Mutations in an antibody Fv modeled against an MgtE N-terminal domain protein

The target is a protein from Vibrio diabolicus that contains the N-terminal domain of the magnesium transporter MgtE; the sequence shown may be a single domain. The binder is an antibody Fv. All structures and effects on binding are computed estimates, and none has been tested experimentally.

Target sequence: MMIDSSQLQINRKVPHLLAEIIKAIESTEDLGFLKDYQEAQIANILESVNITYRKRVIEAVPPEKYWTVLNLLRYDTAKHIHQSLNKELQHERLAYITDSELIIFCRLSTDRVCG

Starting Fv: VH: DVQLQESGPSLVKPSQTLSLTCSVTGDSISSYNWSWIRKFPGNRLEYMGFVNGLGFTNYNPSLKSRISITRDTSKNQYYLDLNSVTTEDTATYYCANDFMDYWGQGTLVTVSA VL: DIVLTQSPATLSVTPGNSVSLSCRASQSIDNSLHWYQQKSHESPRLLIKYADQLESGIPSRFSGSGSGTDFTLSINSVETEDFGMYFCQQSYSVSNTFGGGTKLEIK

The two are predicted to dock like this:
Amino acid sequence: MMIDSSQLQINRKVPHLLAEIIKAIESTEDLGFLKDYQEAQIANILESVNITYRKRVIEAVPPEKYWTVLNLLRYDTAKHIHQSLNKELQHERLAYITDSELIIFCRLSTDRVCG
Amino acid sequence: DVQLQESGPSLVKPSQTLSLTCSVTGDSISSYNWSWIRKFPGNRLEYMGFVNGLGFTNYNPSLKSRISITRDTSKNQYYLDLNSVTTEDTATYYCANDFMDYWGQGTLVTVSA
Amino acid sequence: DIVLTQSPATLSVTPGNSVSLSCRASQSIDNSLHWYQQKSHESPRLLIKYADQLESGIPSRFSGSGSGTDFTLSINSVETEDFGMYFCQQSYSVSNTFGGGTKLEIK
């Protein structure tokens, strides 16, 4: 796997990027720039912020990338993040779930579809 | 299971710095964010701030000029320093994890001359 | 800061009866509202997160509902161990405020 120079620059700027996300959330600005980051970088940010920021960041992640991001998180973090979505958003993300991701979802949920 | 325990002085004089330690067992403090909360006489709770596993902090704006939350990953401990205390800082101080589903027992700190 | 107003301040109930506790936010906080129980000389205990998500190990007689500004904690068939203080807390803003509490006491 070849490391992209833009990814190296982003990794070296992780503290600055975290500050920019906090600033955007506090000023109610769009987090659309997250689409330009790898799921692993989003997961690192989610592990680094408190529950207020986690909810805002995960809601800005495109629905089709949601399960990939959750799969990169620690179990407790992923569970908490999924529980933070309202029911409408939870149902929307379930439409993007694959069979392998359903196994992961069932580790995060007691939903009757799991059992 | 994660367990948290506060320690520090129970009496602090006005104008001094209140310093507390939270000792964490059952998980590494570098894996989560860790918070301080206090409960005043009269049952009012106040969120004070957090430190994350990378050392970043976020503080309640009302405390921002006086508060410092730090960590020592080798000891698996994180700390509260509250500067220039007054009698209005008398409270029970709790450490808690980010999700606030694990809390320490709390330690009463009295600020008195 | 987001103000959380809990009502009633005190609620007297006979064990076996059901109760509802109210928390109202000064602005919409989506579902970012959590409920805690605190008994005398104990630390707060998380009961409900994100308005309606029952925490593991909490009895099913506890439930939560609401979104936006109006939230309710319900206790079906109150038991003697349920008496104590109940607090709501919001995580919508970075200041993370708590309500003033409702005391649940024996009638």

The site is largely helical. It centers on the stretch from Ser48 to Arg56 and extends to Leu18 on one side and to residues between Arg74 and Ser84 on the other. Numbering is sequential along each chain and follows no antibody scheme. Antibody residues are labeled VH or VL, and unlabeled residues belong to the target. Each design is made from, and compared with, the best so far, termed the incumbent.

Design 1. VL S32D, in CDR-L1, is computed to be favorable. VL Ser32 only grazes Lys55, whereas the aspartate rests against it and forms a salt bridge. Nearby, VL Asp30 gives up its own bridge to Lys55 and no longer lies close to the like-charged Glu59. Position 32 therefore appears to be a good place from which to meet the lysine with a carboxylate. The mutation is carried forward.

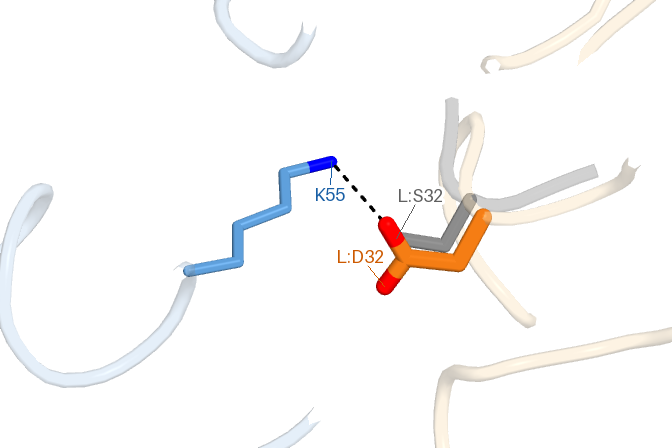
VL S32D beside Lys55, with the old side chain in gray, the new one in orange and the target residue in blue. Dashes in these pictures mark polar contacts in a single prediction; the text goes by what most predictions agree on, which may be fewer bonds.

Design 2. The combination of VH Y32D (CDR-H1), VH F99Y (CDR-H3) and VL Y92R (CDR-L3) is computed to be favorable. VH Phe99 lies against Asp76 and His80; the tyrosine lies against Ile51 and His80 and, having a hydroxyl, hydrogen-bonds to Arg54. VL Arg92 replaces a backbone hydrogen bond to Arg56 with packing there and a salt bridge to Glu59, although its charge sits near Lys55 and Arg56. VH Asp32 retains none of the tyrosine's contact with Arg74 in this model. VH Asp98 exchanges its bridge to Arg54 for contact with Asn50 and a hydrogen bond to the Ile51 backbone. The gain cannot be assigned to one mutation, and all three are kept.

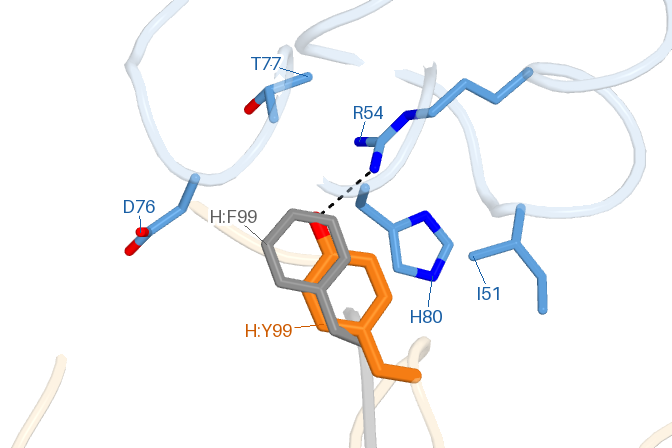
VH F99Y with Ile51, Arg54, Asp76, Thr77 and His80.

Design 3. Together, VH N33V (CDR-H1), VH L54D (CDR-H2) and VL Q53I (CDR-L2) are computed to be favorable. VH Val33 trades the asparagine's hydrogen bond to the Val49 backbone for packing against Val49, and stays in contact with Asn50. VL Ile53 settles against Gln83, which the glutamine hardly reaches, while VH Asp54 loses the leucine's contact with Ser48. Elsewhere, VH Tyr47 gains a hydrogen bond to Asn50, VH Phe50 meets Val49 and VH Asn58 meets Tyr53. Closer nonpolar packing may explain the gain, but no mutation is isolated. This design becomes the incumbent; in its model VH Asp32 forms a salt bridge with Arg74 and VL Asp30 again pairs with Lys55.

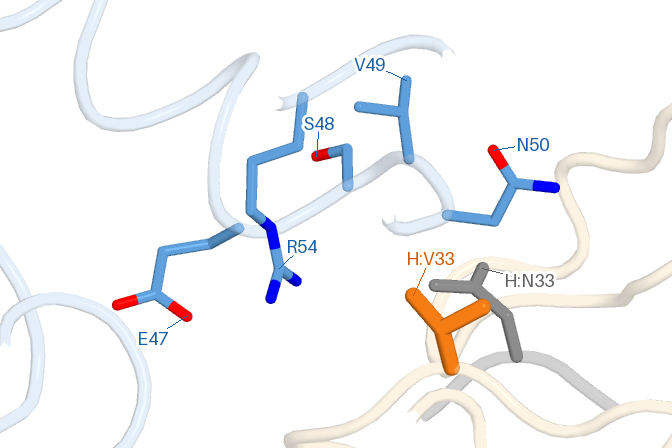
VH N33V with Glu47, Ser48, Val49, Asn50 and Arg54.

Design 4. VH D98M (CDR-H3), with VL R92F and VL N96T (both CDR-L3), is computed to be unfavorable. VH Met98 contacts Asn50, Ile51 and Arg54, but its side chain cannot reproduce the aspartate's hydrogen bond to the Ile51 backbone. VL Phe92 rests on Arg56 and makes a backbone hydrogen bond to it, without the bridge to Glu59. VL Thr96 loses the hydrogen bond to Thr52. The added packing apparently fails to repay the polar contacts given up, and the incumbent stands.

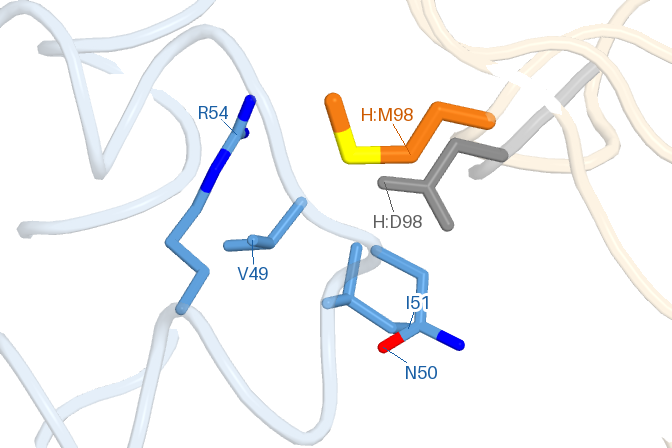
VH D98M with Val49, Asn50, Ile51 and Arg54.

Design 5. VL G32 in place of aspartate, the CDR-L1 mutation VL D32G, is computed to be strongly unfavorable. It removes the side chain that bridges to Lys55, and the Fv can no longer be placed on the target with confidence. Together with design 1, this marks the charge pair as a likely anchor, although glycine may also loosen the loop. VL Asp32 is retained.

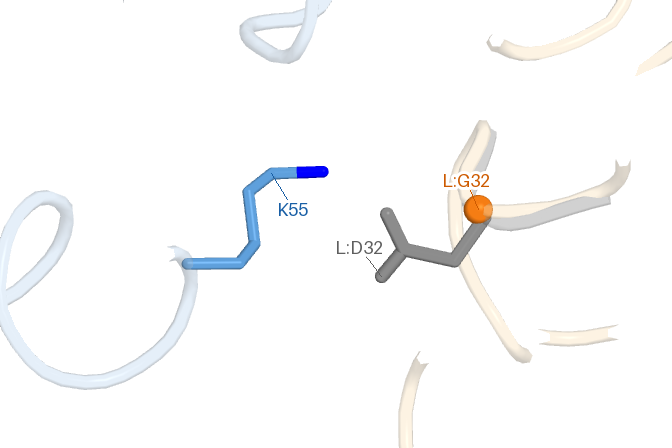
VL D32G near Lys55, with the variant laid onto the earlier design's pose.

Design 6. VL N96D, in CDR-L3, is computed to be neutral. The asparagine hydrogen-bonds to Thr52, while the aspartate has no persistent contact. That bond seems dispensable, or is offset by new contacts of VH Phe56 with Ala19 and VH Asn58 with Ile22. The mutation is not adopted.

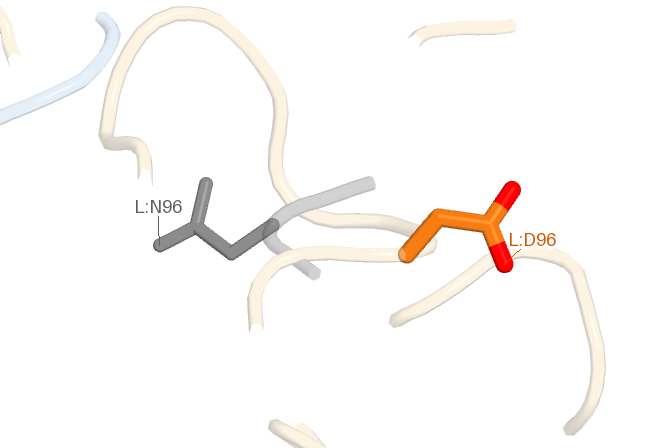
VL N96D, with the old binder laid onto the new pose and no target residue close enough to be drawn.

Design 7. For VH D32A, in CDR-H1, the computed effect is negligible. Alanine loses the salt bridge to Arg74 and makes no lasting contact in its place. This peripheral charge pair appears to contribute little, unlike the one at Lys55. The incumbent is unchanged.

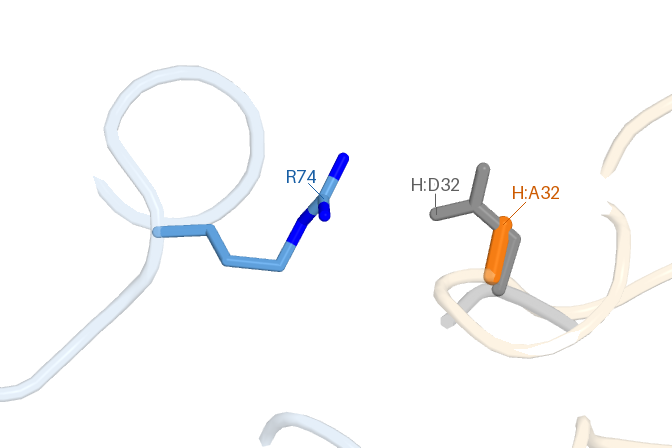
VH D32A beside Arg74.

Design 8. Combining VL Y50F (CDR-L2) with VL S91D and VL R92D (both CDR-L3) is computed to be strongly unfavorable. VL Phe50 keeps the tyrosine's contacts with His80 and Ser84 and adds Ile51 and Gln83. VL Asp91 touches Thr52 but loses the serine's packing on Ile51 and backbone hydrogen bond to Thr52. VL Asp92 forfeits the bridge to Glu59 and only brushes Arg56. VH Tyr99 also leaves Ile51, and VL Asn96 no longer bonds to Thr52. A carboxylate may be poorly suited to the nonpolar surface of Ile51, but the mutations cannot be separated, and none is kept.

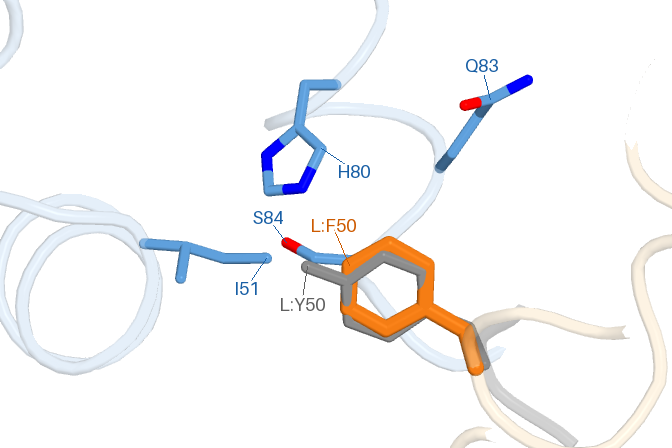
VL Y50F with Ile51, His80, Gln83 and Ser84.

Design 9. VH S31Q (CDR-H1), VH N58W (CDR-H2) and VL R92N (CDR-L3) are jointly computed to be neutral. VH position 31 keeps its hydrogen bond to Arg74, as expected for a bond made through its backbone. VH Trp58 loses the asparagine's hydrogen bonds to Glu26 and Tyr53, and VL Asn92 loses the bridge to Glu59 while removing positive charge near Lys55 and Arg56. These effects may cancel. The result suggests that loss of the Glu59 bridge alone does not explain designs 4 and 8. The incumbent remains.

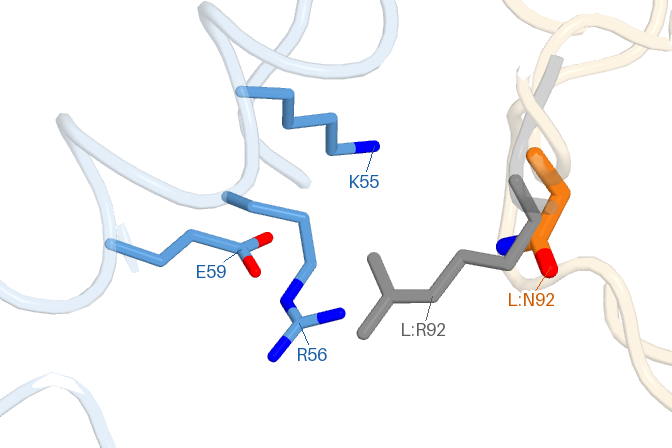
VL R92N with Lys55, Arg56 and Glu59.

Design 10. VH N52L, in CDR-H2, makes no appreciable computed difference. A hydrogen bond to the Ser48 backbone gives way to packing on Val49, while VH Ser31, VH Tyr47 and VH Phe50 lose contacts with Arg74, Asn50 and Val49, respectively. The position seems to accept either polar or nonpolar contact, and the asparagine stays.

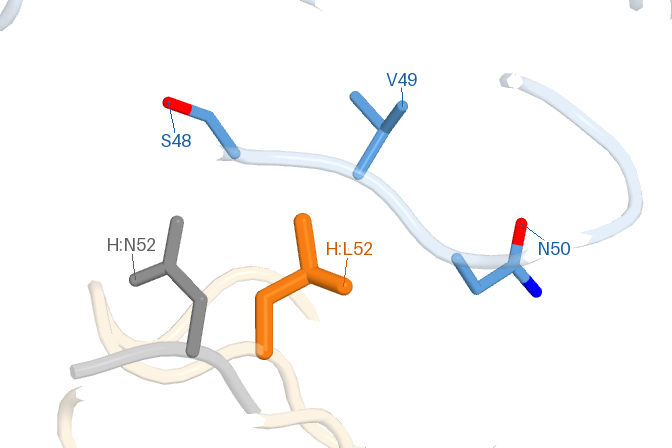
VH N52L with Ser48, Val49 and Asn50.

Design 11. The set VH S31E (CDR-H1), VL Y50N (CDR-L2) and VL S91E (CDR-L3) is computed to be unfavorable. VH Glu31 preserves the backbone hydrogen bond to Arg74. VL Asn50 still reaches Ser84 but, lacking a ring, loses His80. VL Glu91 keeps the backbone hydrogen bond to Thr52, yet both it and VH Tyr99 lose contact with Ile51. As in design 8, an acid at VL 91 coincides with disturbed packing around Ile51, although VL 50 changes in both cases and could share the responsibility. The mutations are discarded.

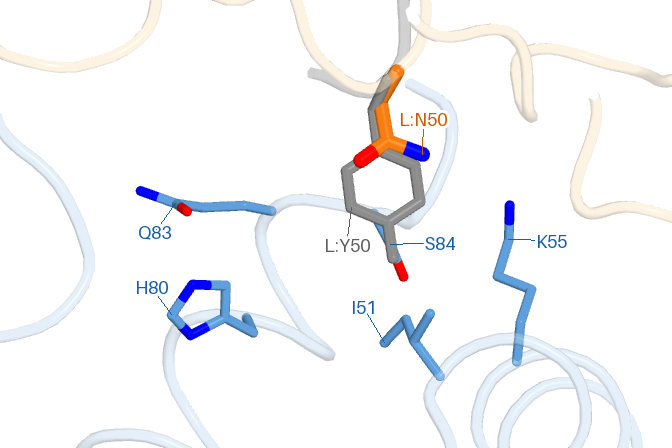
VL Y50N with Ile51, Lys55, His80, Gln83 and Ser84.

Design 12. VH F56Y, in CDR-H2, is computed to be neutral. The phenylalanine covers Leu18 and Ile22, whereas the tyrosine contacts only Ile22, and VH Phe50 slips away from Val49. This nonpolar patch appears to tolerate a hydroxyl without rewarding it. The incumbent is kept.

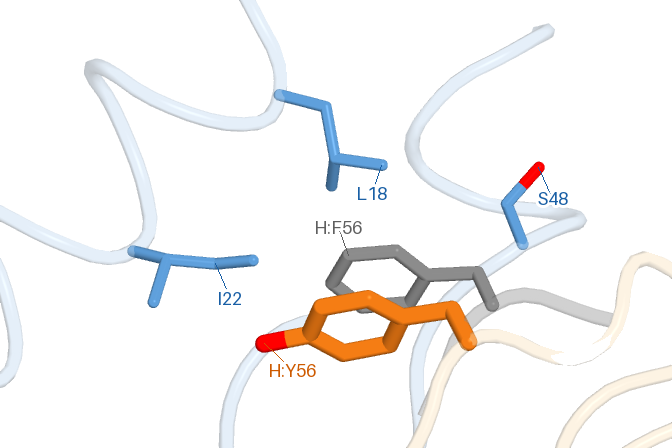
VH F56Y with Leu18, Ile22 and Ser48.

Design 13. With VH Y99T, in CDR-H3, computed binding is essentially unchanged. Threonine still touches His80 but loses the tyrosine's packing on Ile51 and hydrogen bond to Arg54. The contacts do not explain this tolerance, which cautions against crediting VH Tyr99 for the gain in design 2. The mutation is not carried forward.

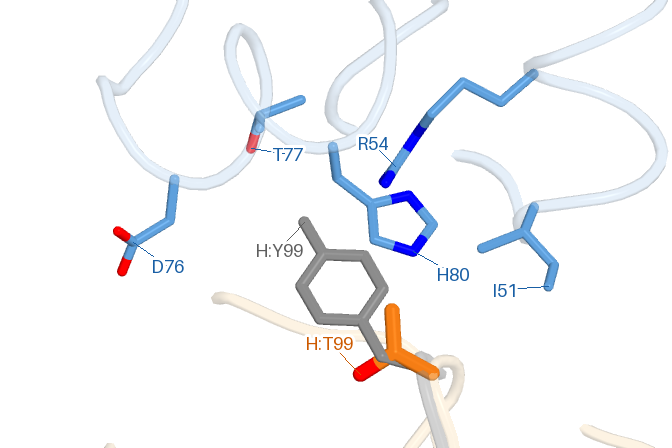
VH Y99T with Ile51, Arg54, Asp76, Thr77 and His80.

Design 14. Introducing VH D98W (CDR-H3), VL D30Q (CDR-L1) and VL S93Y (CDR-L3) is computed to be strongly unfavorable. No reliable binding pose emerges, so only the former contacts can be described. VH Asp98 fits against Asn50 and Ile51 and bonds to the Ile51 backbone, VL Asp30 pairs with Lys55 and hydrogen-bonds to Asn86, and VL Ser93 grazes Thr52. Bulky rings may crowd the center of the site, and less negative charge near Lys55 may add to the cost. The incumbent stands.

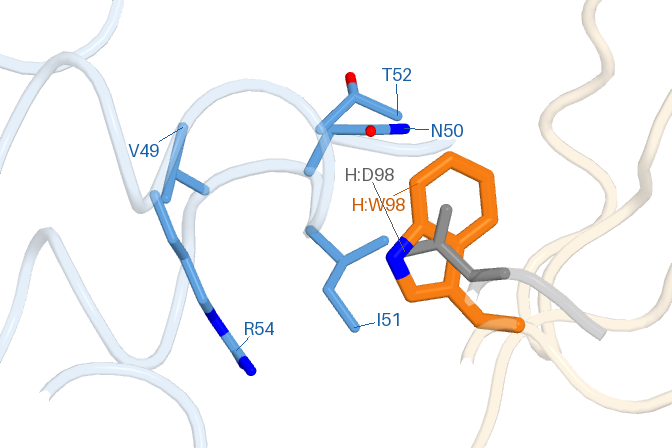
VH D98W with Val49, Asn50, Ile51, Thr52 and Arg54.

Design 15. VH F50T, in CDR-H2, is computed to be neutral. The ring spans Val49, Asn50 and Tyr53, while threonine contacts only Asn50 but hydrogen-bonds to it. VH Phe56 gains contact with Val49 and VH Asn58 bonds to Asn50, plausibly compensating for the lost packing. The phenylalanine is retained.

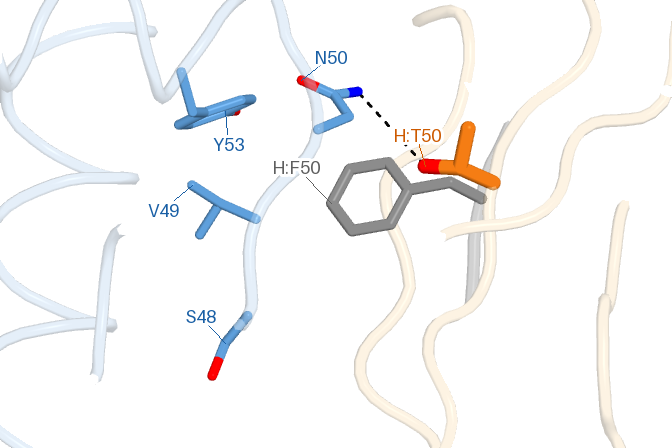
VH F50T with Ser48, Val49, Asn50 and Tyr53.

Design 16. VH D32N and VH V33I (both CDR-H1), with VH F56Y (CDR-H2), have little net computed effect. VH Asn32 replaces the salt bridge to Arg74 with a hydrogen bond, VH Ile33 extends the valine's packing to Ser48, and VH Tyr56 here covers both Leu18 and Ile22. These conservative mutations largely preserve the contacts, in agreement with the tolerance seen in designs 7 and 12. They are not adopted.

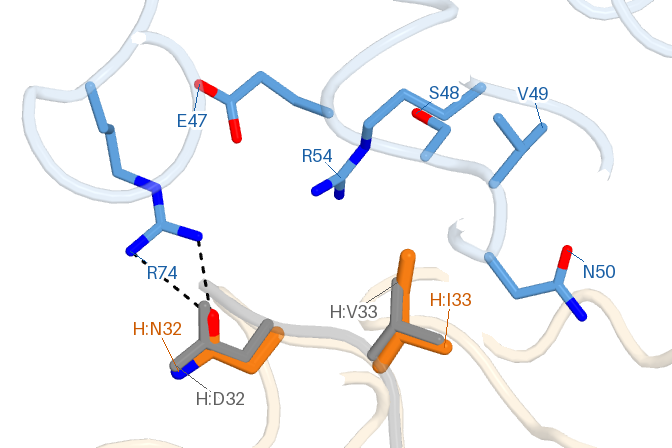
VH V33I and VH D32N with Glu47, Ser48, Val49, Asn50, Arg54 and Arg74.

The best overall is design 3, which carries VH Y32D, N33V, L54D and F99Y and VL S32D, Q53I and Y92R. Its interface is modeled with confidence, and it is computed to be far more favorable than the starting Fv.

Final Fv: VH: DVQLQESGPSLVKPSQTLSLTCSVTGDSISSDVWSWIRKFPGNRLEYMGFVNGDGFTNYNPSLKSRISITRDTSKNQYYLDLNSVTTEDTATYYCANDYMDYWGQGTLVTVSA VL: DIVLTQSPATLSVTPGNSVSLSCRASQSIDNDLHWYQQKSHESPRLLIKYADILESGIPSRFSGSGSGTDFTLSINSVETEDFGMYFCQQSRSVSNTFGGGTKLEIK

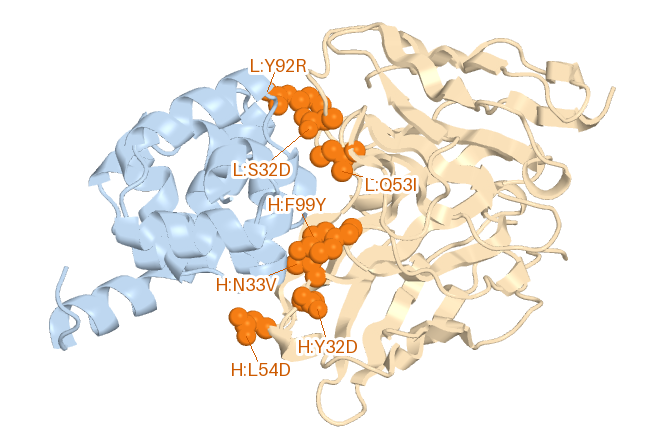
The final complex, with the target in pale blue, the Fv in pale orange and side chains that differ from the start as orange spheres.

The predictions most clearly favor an aspartate at VL 32 facing Lys55, the only position where single mutations shift the outcome in both directions. Less directly, they favor small polar residues around Asn50, Ile51 and Thr52, namely VH Asp98 and VL Ser91, along with VL Tyr50 against His80 and Ser84. Branched nonpolar side chains at VH 33, against Val49, and VL 53, against Gln83, are supported only as part of a group. There is latitude at VH 31, 32, 50, 52, 56, 58 and 99 and at VL 96, and the bridges to Arg74 and Glu59 appear optional. The predictions argue against glycine at VL 32 and, on the evidence of combined mutations, against large nonpolar residues at VH 98 and acids at VL 91.